Q: A phenylalanine near the tail of the target, a GIY-YIG domain-containing protein from Bacillaceae, sits beside a helical surface of hydrophobic and charged residues. The binder is a 92-residue minibinder.

Target: MINKIEALLKEKGYAFDPESWNSINMPYTKTANNPASLDFIQNQLGTTAGIYLFKSANDEILYIGKGAPLFKRIKSHYNKLSIENTRSKRIQYFQSMEQKHPTIFWIEINDQADRELVEHMLAYTLKPLYKKHLFI

Starting binder: DEDDEVILELLAVLIRKLDKAAEIYEESGDNKMTPSQKKIVKRIIKWFKDLAELAGVDKELLKEIEKAAKDPDSDLSKAIKTLKKIHDKLVQ

This is the structural model for those sequences.
């Protein structure tokens, strides 16, 4: 059964489909948190704004986020892998994603209002493990 | 159903964004939106129309939303009141 919100996302070209979204060609690992790897990622993203998500090797949607620019948010995720002895459950979750060998997908959305609404609608339709909404 | 509840929540979010835009606009003391502000307001109203259509709003109300989007500069407060009315009907 096609959900009304998913149908609207498809009509506007925002529905998640690995073939239609860009992916980051860099493993999400602690060792990739280094200047050369981060520069490689920055060259892929440039200054674009949009939505990103982490999808595990087992097709789980682990996390959905937004960024303007996307690189700032993606770099922050890599940096969290190097934080030692954190008590933050949020940081612990982002560190735990490494073990699931995720791919980071992204799509450009330049308008701020669109980014906020699309992030919310994708969270509803994809039900990421981290940011569940009350209306699942 | 769950889709309808989420759509109603999203409509409320859009109304709050318009209220915030109107507050900022009034604080400037100009009562006239810049082209950039006007573009943002029109985009929010367009999203409202698309979501309201999914919620089953009839053609007459959709035309009222489109009318509000064409020239929000002249009466943003009236446009917001119109959208709030539509949202209230949907919540009932």
């Amino acid at each position: 059964m096609i959900n009304k919100i998913e149908a609207l996302l498809k009509e506007k070209g925002y529905a998640f489909d690995p073939e239609s979204w860009n992916s980051i060609n860099m493993p999400y690992t602690k060792t990739a948190n280094n200047p050369a790897s981060l520069d490689f990622i920055q060259n892929q993203l440039g200054t674009t704004a949009g939505i990103y998500l982490f999808k595990s090797a087992n097709d789980e949607i682990l996390y959905i986020g937004k960024g303007a620019p996307l690189f700032k948010r993606i770099k922050s995720h890599y940096n969290k892998l190097s934080i030692e002895n954190t008590r933050s459950k949020r940081i612990q979750y982002f560190q735990s994603m490494e073990q699931k060998h995720p791919t980071i997908f992204w799509i450009e959305i330049n308008d701020q209002a669109d980014r906020e609404l699309v992030e919310h609608m994708l969270a509803y339709t994809l039900k990421p493990l981290y940011k569940k909404h009350l209306f699942i | 159903d769950e889709d309808d509840e989420v759509i109603l929540e999203l409509l409320a979010v859009l109304i709050r964004k318009l209220d915030k835009a109107a507050e900022i606009y009034e604080e400037s003391g100009d009562n006239k939106m810049t082209p950039s502000q006007k573009k943002i307001v029109k985009r929010i109203i367009k999203w409202f129309k698309d979501l309201a259509e999914l919620a089953g709003v009839d053609k007459e109300l959709l035309k009222e939303i489109e009318k509000a989007a064409k020239d929000p500069d002249s009466d943003l407060s009236k446009a917001i009141k119109t959208l709030k009315k539509i949202h209230d009907k949907l919540v009932q």

How do they meet?

A: The binder's first two helices lie against target residues including I5, L117, M121 and Y124, with salt bridges around them. All structures and shifts in binding here come from computation, with no measurement to confirm them.

Q: Call the best design so far the template. In binder helix 1, D3 touches target N3, K4 and Y124, hydrogen bonding to the last two, and V6 rests on I5 and Y124. What do D3->A and V6->I do?

A: Predicted affinity is lower, so neither is kept. A3 touches only target M1, and I6 only Y124. The lost hydrogen bonds may matter, but the edits cannot be separated.

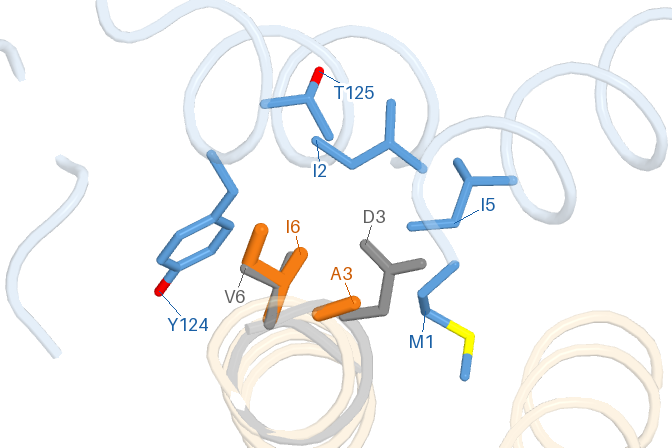
D3->A and V6->I near target M1, I5 and Y124, with old side chains gray (overlaid on the new pose), new ones orange and target residues blue. Only one of the repeated predictions is pictured each time, with dashes for its possible hydrogen bonds; the text counts only contacts that most of the models share.

Q: What if that same D3, beside target N3, K4 and Y124, lengthens through D3->E?

A: This variant has higher predicted affinity and becomes the template. E3 hydrogen bonds to the backbone of both target K4 and I5, though no longer to Y124. The extra methylene may improve its reach in this setting.

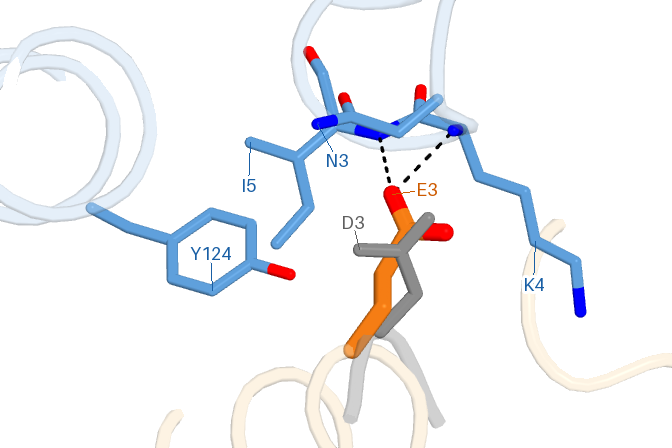
D3->E beside target N3, K4, I5 and Y124.

Q: Also in helix 1, E2 touches target Y124 and pairs with K127, while binder K17 pairs with target E116. How about E2->Q with K17->L?

A: Predicted affinity is far lower, and the template stays. The binder cannot be placed reliably, so its new contacts are unknown. Removing the salt bridges is a plausible cause, with neither edit singled out.

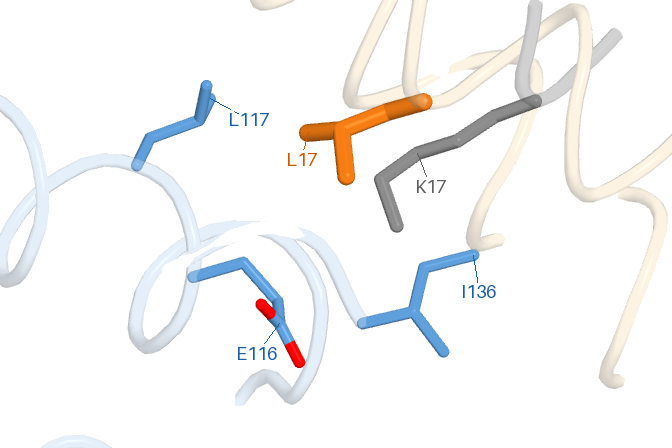
K17->L near target E116, L117 and I136.

Q: I40, in binder helix 2, makes no lasting contact with the target. What comes of I40->Y?

A: Higher predicted affinity, and the edit is carried forward. Y40 lies against target Q112, A113 and E116 and hydrogen bonds to E116, although binder L10 leaves target F135. The larger side chain probably spans a gap that isoleucine cannot.

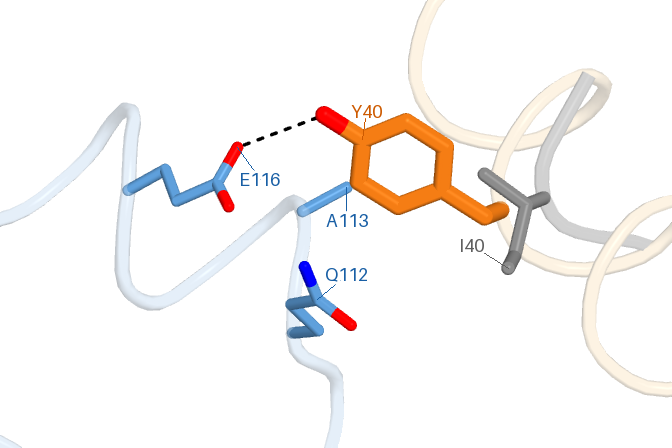
I40->Y beside target Q112, A113 and E116.

Q: In helix 1, V6 touches target I5 and Y124, and binder V13 touches target F135. What about V6->Y with V13->L?

A: Together they give higher predicted affinity, and both join the template. Y6 keeps valine's partners, adds target H120 and F135, and hydrogen bonds to the backbone and side chain of H120. L13 stays on F135. Fuller packing is the likely reason, though either edit could contribute.

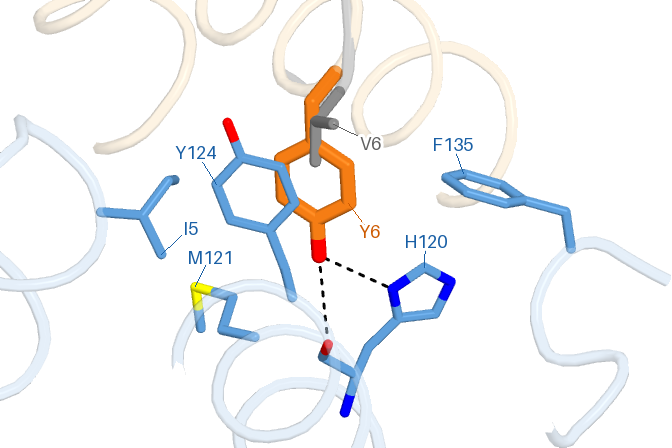
V6->Y among target I5, H120, M121, Y124 and F135.

Q: Y6->F removes the binder hydroxyl next to target H120. Does that matter?

A: Predicted affinity is about the same, so Y6 remains. F6 contacts target I5, M121 and Y124 without bonding to H120, which suggests that the ring matters more than the hydroxyl.

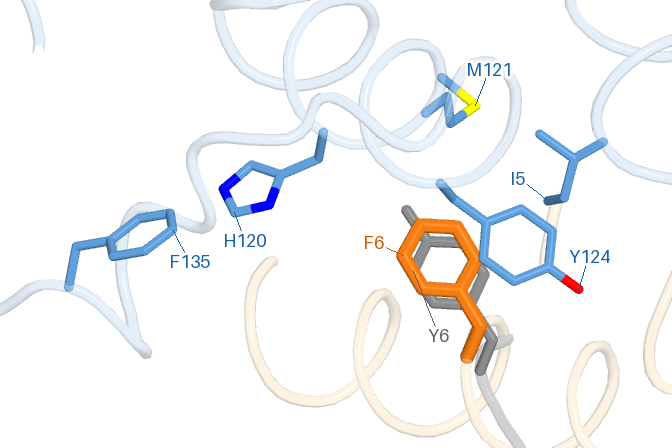
Y6->F among target I5, H120, M121, Y124 and F135.

Q: H87, in binder helix 4, has no regular partner on the target. What does H87->Y do?

A: It leaves predicted affinity essentially unchanged and is not adopted. Y87 finds no partner either, presumably because it lies outside the interface.

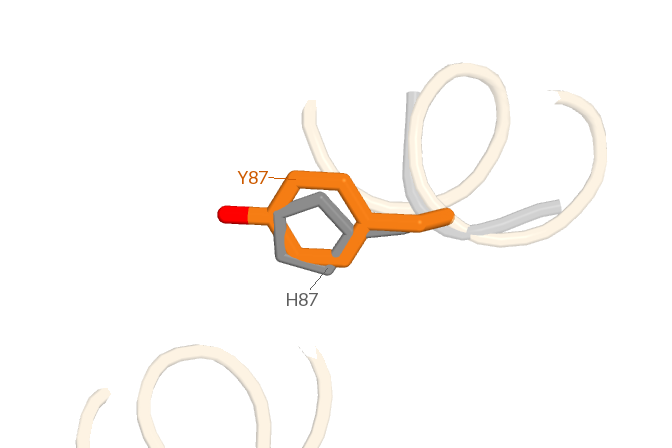
H87->Y, with no target residue close enough to draw.

Q: Binder Y6 sits among target I5, H120, Y124 and F135, and K46 in binder helix 2 is near the like charge of target K12. And Y6->W with K46->L?

A: Predicted affinity holds level, and the template stands. W6 touches target I5, A123, Y124 and F135 and bonds to the H120 backbone, while L46 makes no stable contact. Another aromatic seems acceptable, and removing the repulsion shows no benefit, though the effects could cancel.

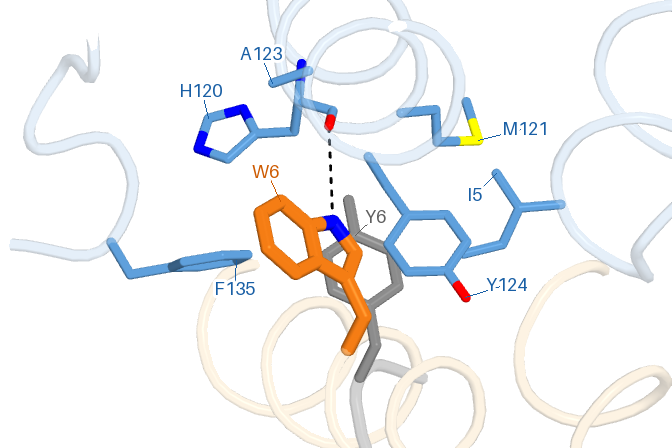
Y6->W among target I5, H120, A123, Y124 and F135.

Q: N31 is in a binder loop, without steady target contact. What happens with N31->T?

A: There is no appreciable change in predicted affinity, so N31 stays. T31 does not engage the target either, which probably explains it.

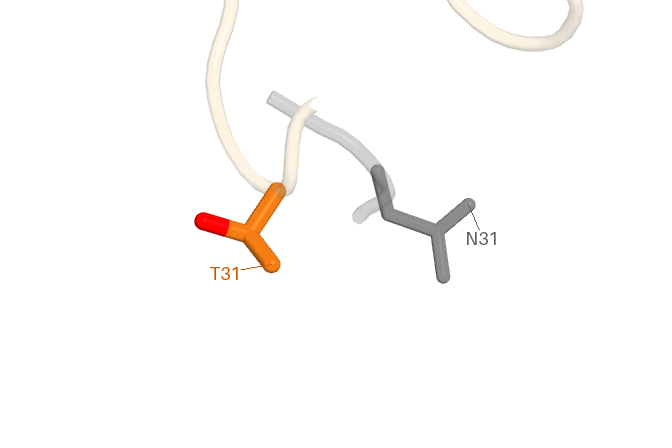
N31->T, with no target residue in drawing range.

Q: I7 in binder helix 1 rests on target K4 and I5, and D50 in helix 2 pairs with target K12. How do I7->R and D50->L fare?

A: They are dropped, with far lower predicted affinity. R7 still touches I5 but brings positive charge close to K4, whose salt bridge with binder D4 disappears. L50 only grazes K12. Both edits plausibly spoil the charge match with these target lysines.

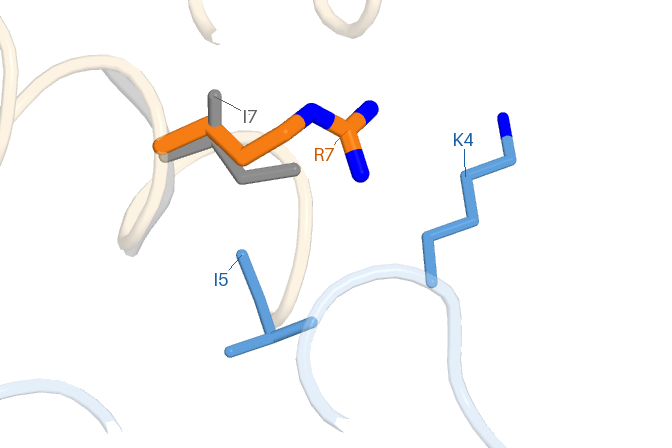
I7->R beside target K4 and I5.

Q: In helix 1, D4 pairs with target K4, and L14 touches target L117. What about D4->W with L14->Y?

A: Predicted affinity comes out lower, and neither is retained. W4 has no lasting target contact, while binder Y14 simply stays on L117. The missing salt bridge is a likely cost, but the tyrosine may also contribute.

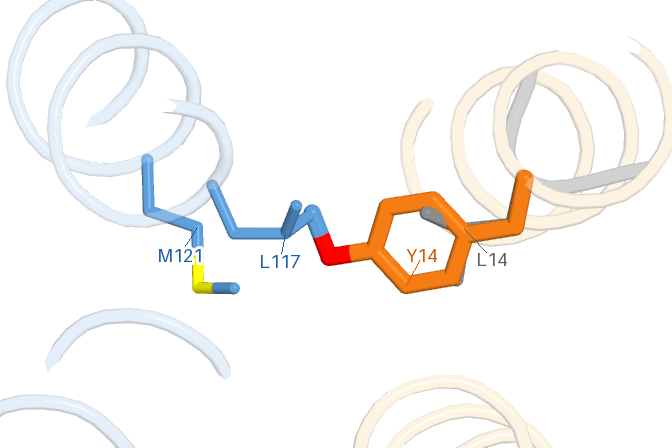
L14->Y near target L117 and M121.

Q: E9 in helix 1 leans on target F135. What follows from E9->N?

A: Much the same predicted affinity, and the same template. N9 also touches F135, so the negative charge appears unnecessary there.

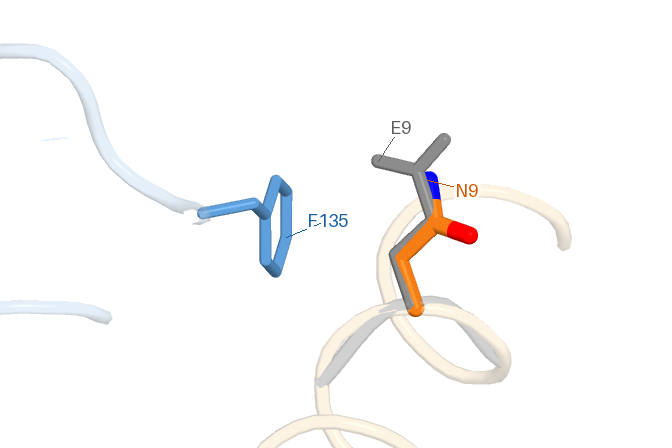
E9->N beside target F135.

Q: R16, further along that helix, hydrogen bonds to the backbone of target F135. And R16->A?

A: Predicted affinity hardly moves, and R16 is retained. A16 loses the contact, and binder Y6 also comes off F135. That hydrogen bond seems to add little, perhaps because water can replace it.

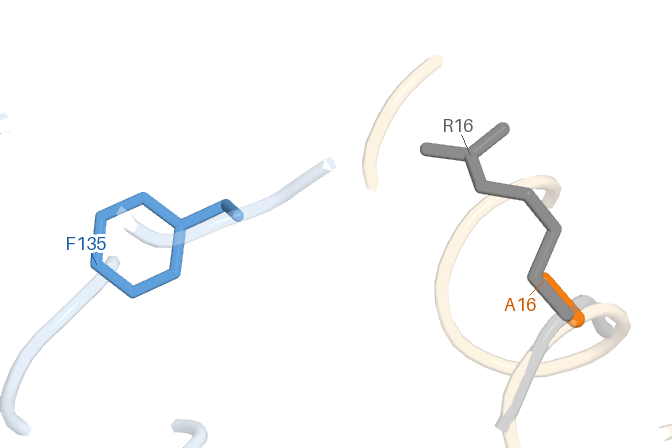
R16->A near target F135.

Q: Neither S36 in binder helix 2 nor K85 in helix 4 holds a target contact. What do S36->E and K85->R bring?

A: The variant is comparable in predicted affinity and is set aside. Neither new side chain engages the target, so the interface probably feels little difference.

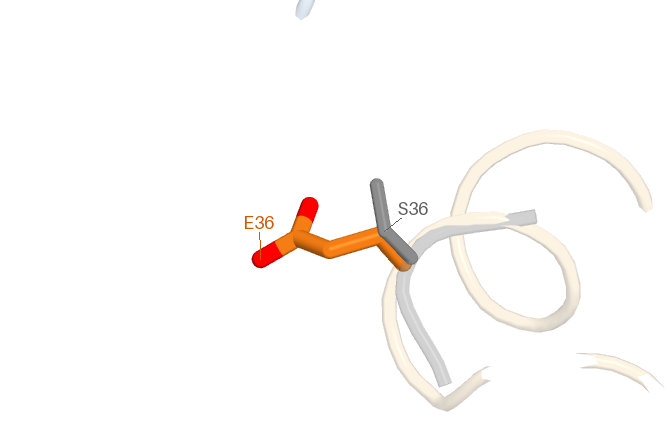
S36->E, with no target residue near enough to show.

Q: Returning to binder E9 against target F135, what does E9->A do?

A: Predicted affinity is about equal, so E9 stays. Even alanine touches F135, suggesting that this position needs neither length nor charge.

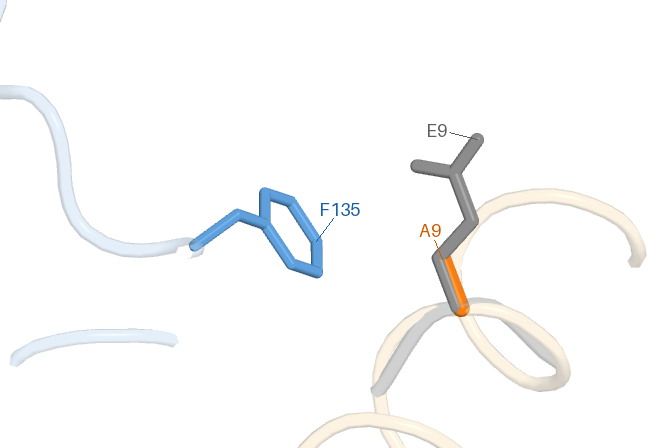
E9->A beside target F135.

Q: Y6->L replaces the binder ring lying among target I5, H120, Y124 and F135. What is the result?

A: Lower predicted affinity, so tyrosine keeps its place. L6 holds Y124 and F135 but loses I5 and H120. Since phenylalanine does without the H120 bonds, leucine's shortfall is more likely its shape and its failure to reach I5.

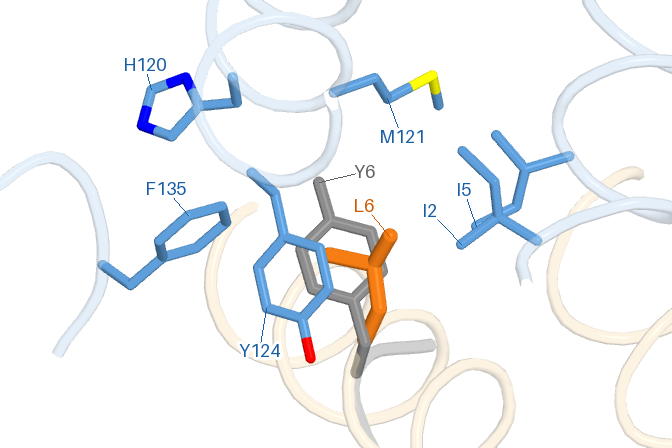
Y6->L among target I5, H120, M121, Y124 and F135.

Q: In helix 2, Y40 touches target Q112 and A113 and bonds to E116. Binder L54 touches target K4 and L8, with a backbone bond to K4. How about Y40->F with L54->Y?

A: For this pair predicted affinity is lower, and both are discarded. F40 keeps Q112 and A113 but loses E116. Y54 keeps its neighbours, trading the K4 bond for one to target E11. The missing hydroxyl at 40 or the added bulk at 54 could be responsible.

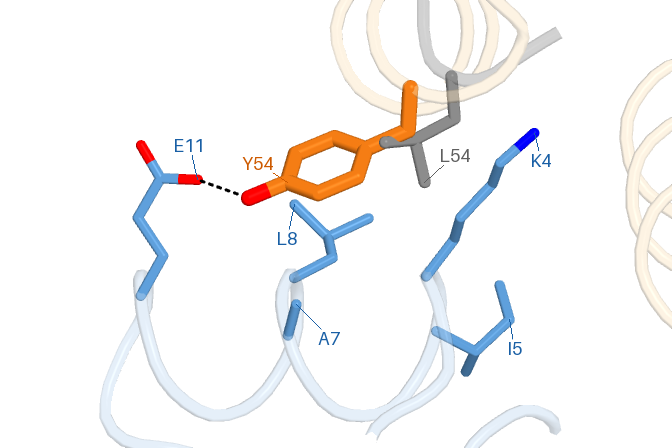
L54->Y near target K4, L8 and E11.

Q: I44 in helix 2 touches target A113. What does I44->M change?

A: Predicted affinity stays similar, and I44 remains. M44 reaches target E116 and L117 as well as A113. The contacts do not explain why that brings no gain.

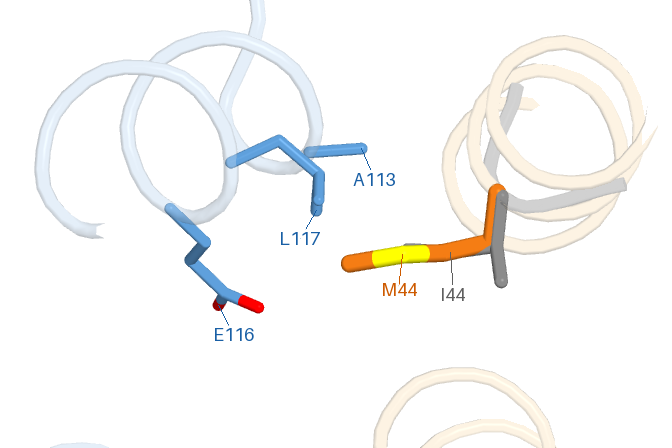
I44->M beside target A113, E116 and L117.

Q: Binder E3 touches target N3, K4, I5 and Y124 and bonds to the K4 and I5 backbone. What happens on reverting it, E3->D?

A: Predicted affinity is roughly unchanged, and the template keeps E3. D3 hydrogen bonds to target Y124 instead. Glutamate's earlier advantage may depend on its surroundings, which now include binder Y6.

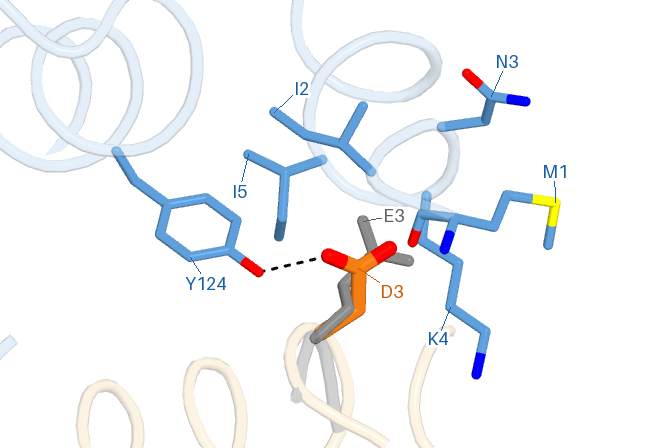
E3->D near target N3, K4, I5 and Y124.

Q: Which design is best overall?

A: The template carrying D3->E, V6->Y, V13->L and I40->Y. Its predicted affinity is far higher than the starting binder's, and its interface is modelled with confidence.

Final binder: DEEDEYILELLALLIRKLDKAAEIYEESGDNKMTPSQKKYVKRIIKWFKDLAELAGVDKELLKEIEKAAKDPDSDLSKAIKTLKKIHDKLVQ

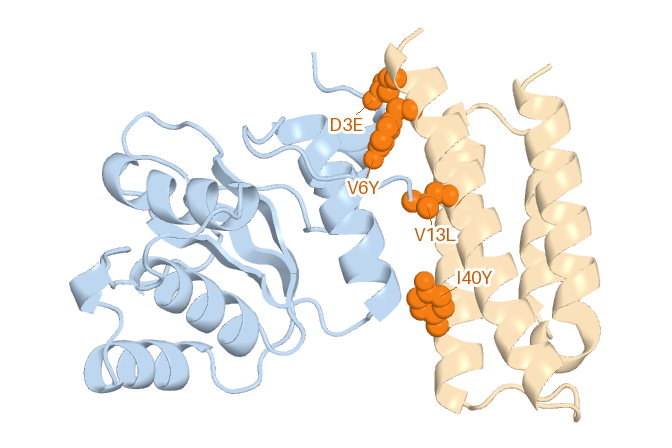
The final complex, with the target pale blue, the binder pale orange and side chains that differ from the start as orange spheres.

Q: So what does this target want from a binder?

A: The predictions favor an aromatic at binder position 6, against target I5 and Y124, and tyrosine at 40, reaching target E116. Position 3 suits an acidic hydrogen bonder, with either length serving in the final setting. Binder L10, L14 and W47 cover the hydrophobic patch around target L117 and M121, though none is edited alone, and binder L13 meets target F135.

Around that core, the predictions favor complementary charges: binder D4 and D50 facing target K4 and K12, and binder K17 facing target E116. That evidence comes from paired edits. Binder positions 9, 16 and 44 tolerate the substitutions tried, and edits away from the interface offer no predicted gain. The things to avoid are leucine at 6, positive charge beside target K4, and hydrophobic replacements for those salt bridges.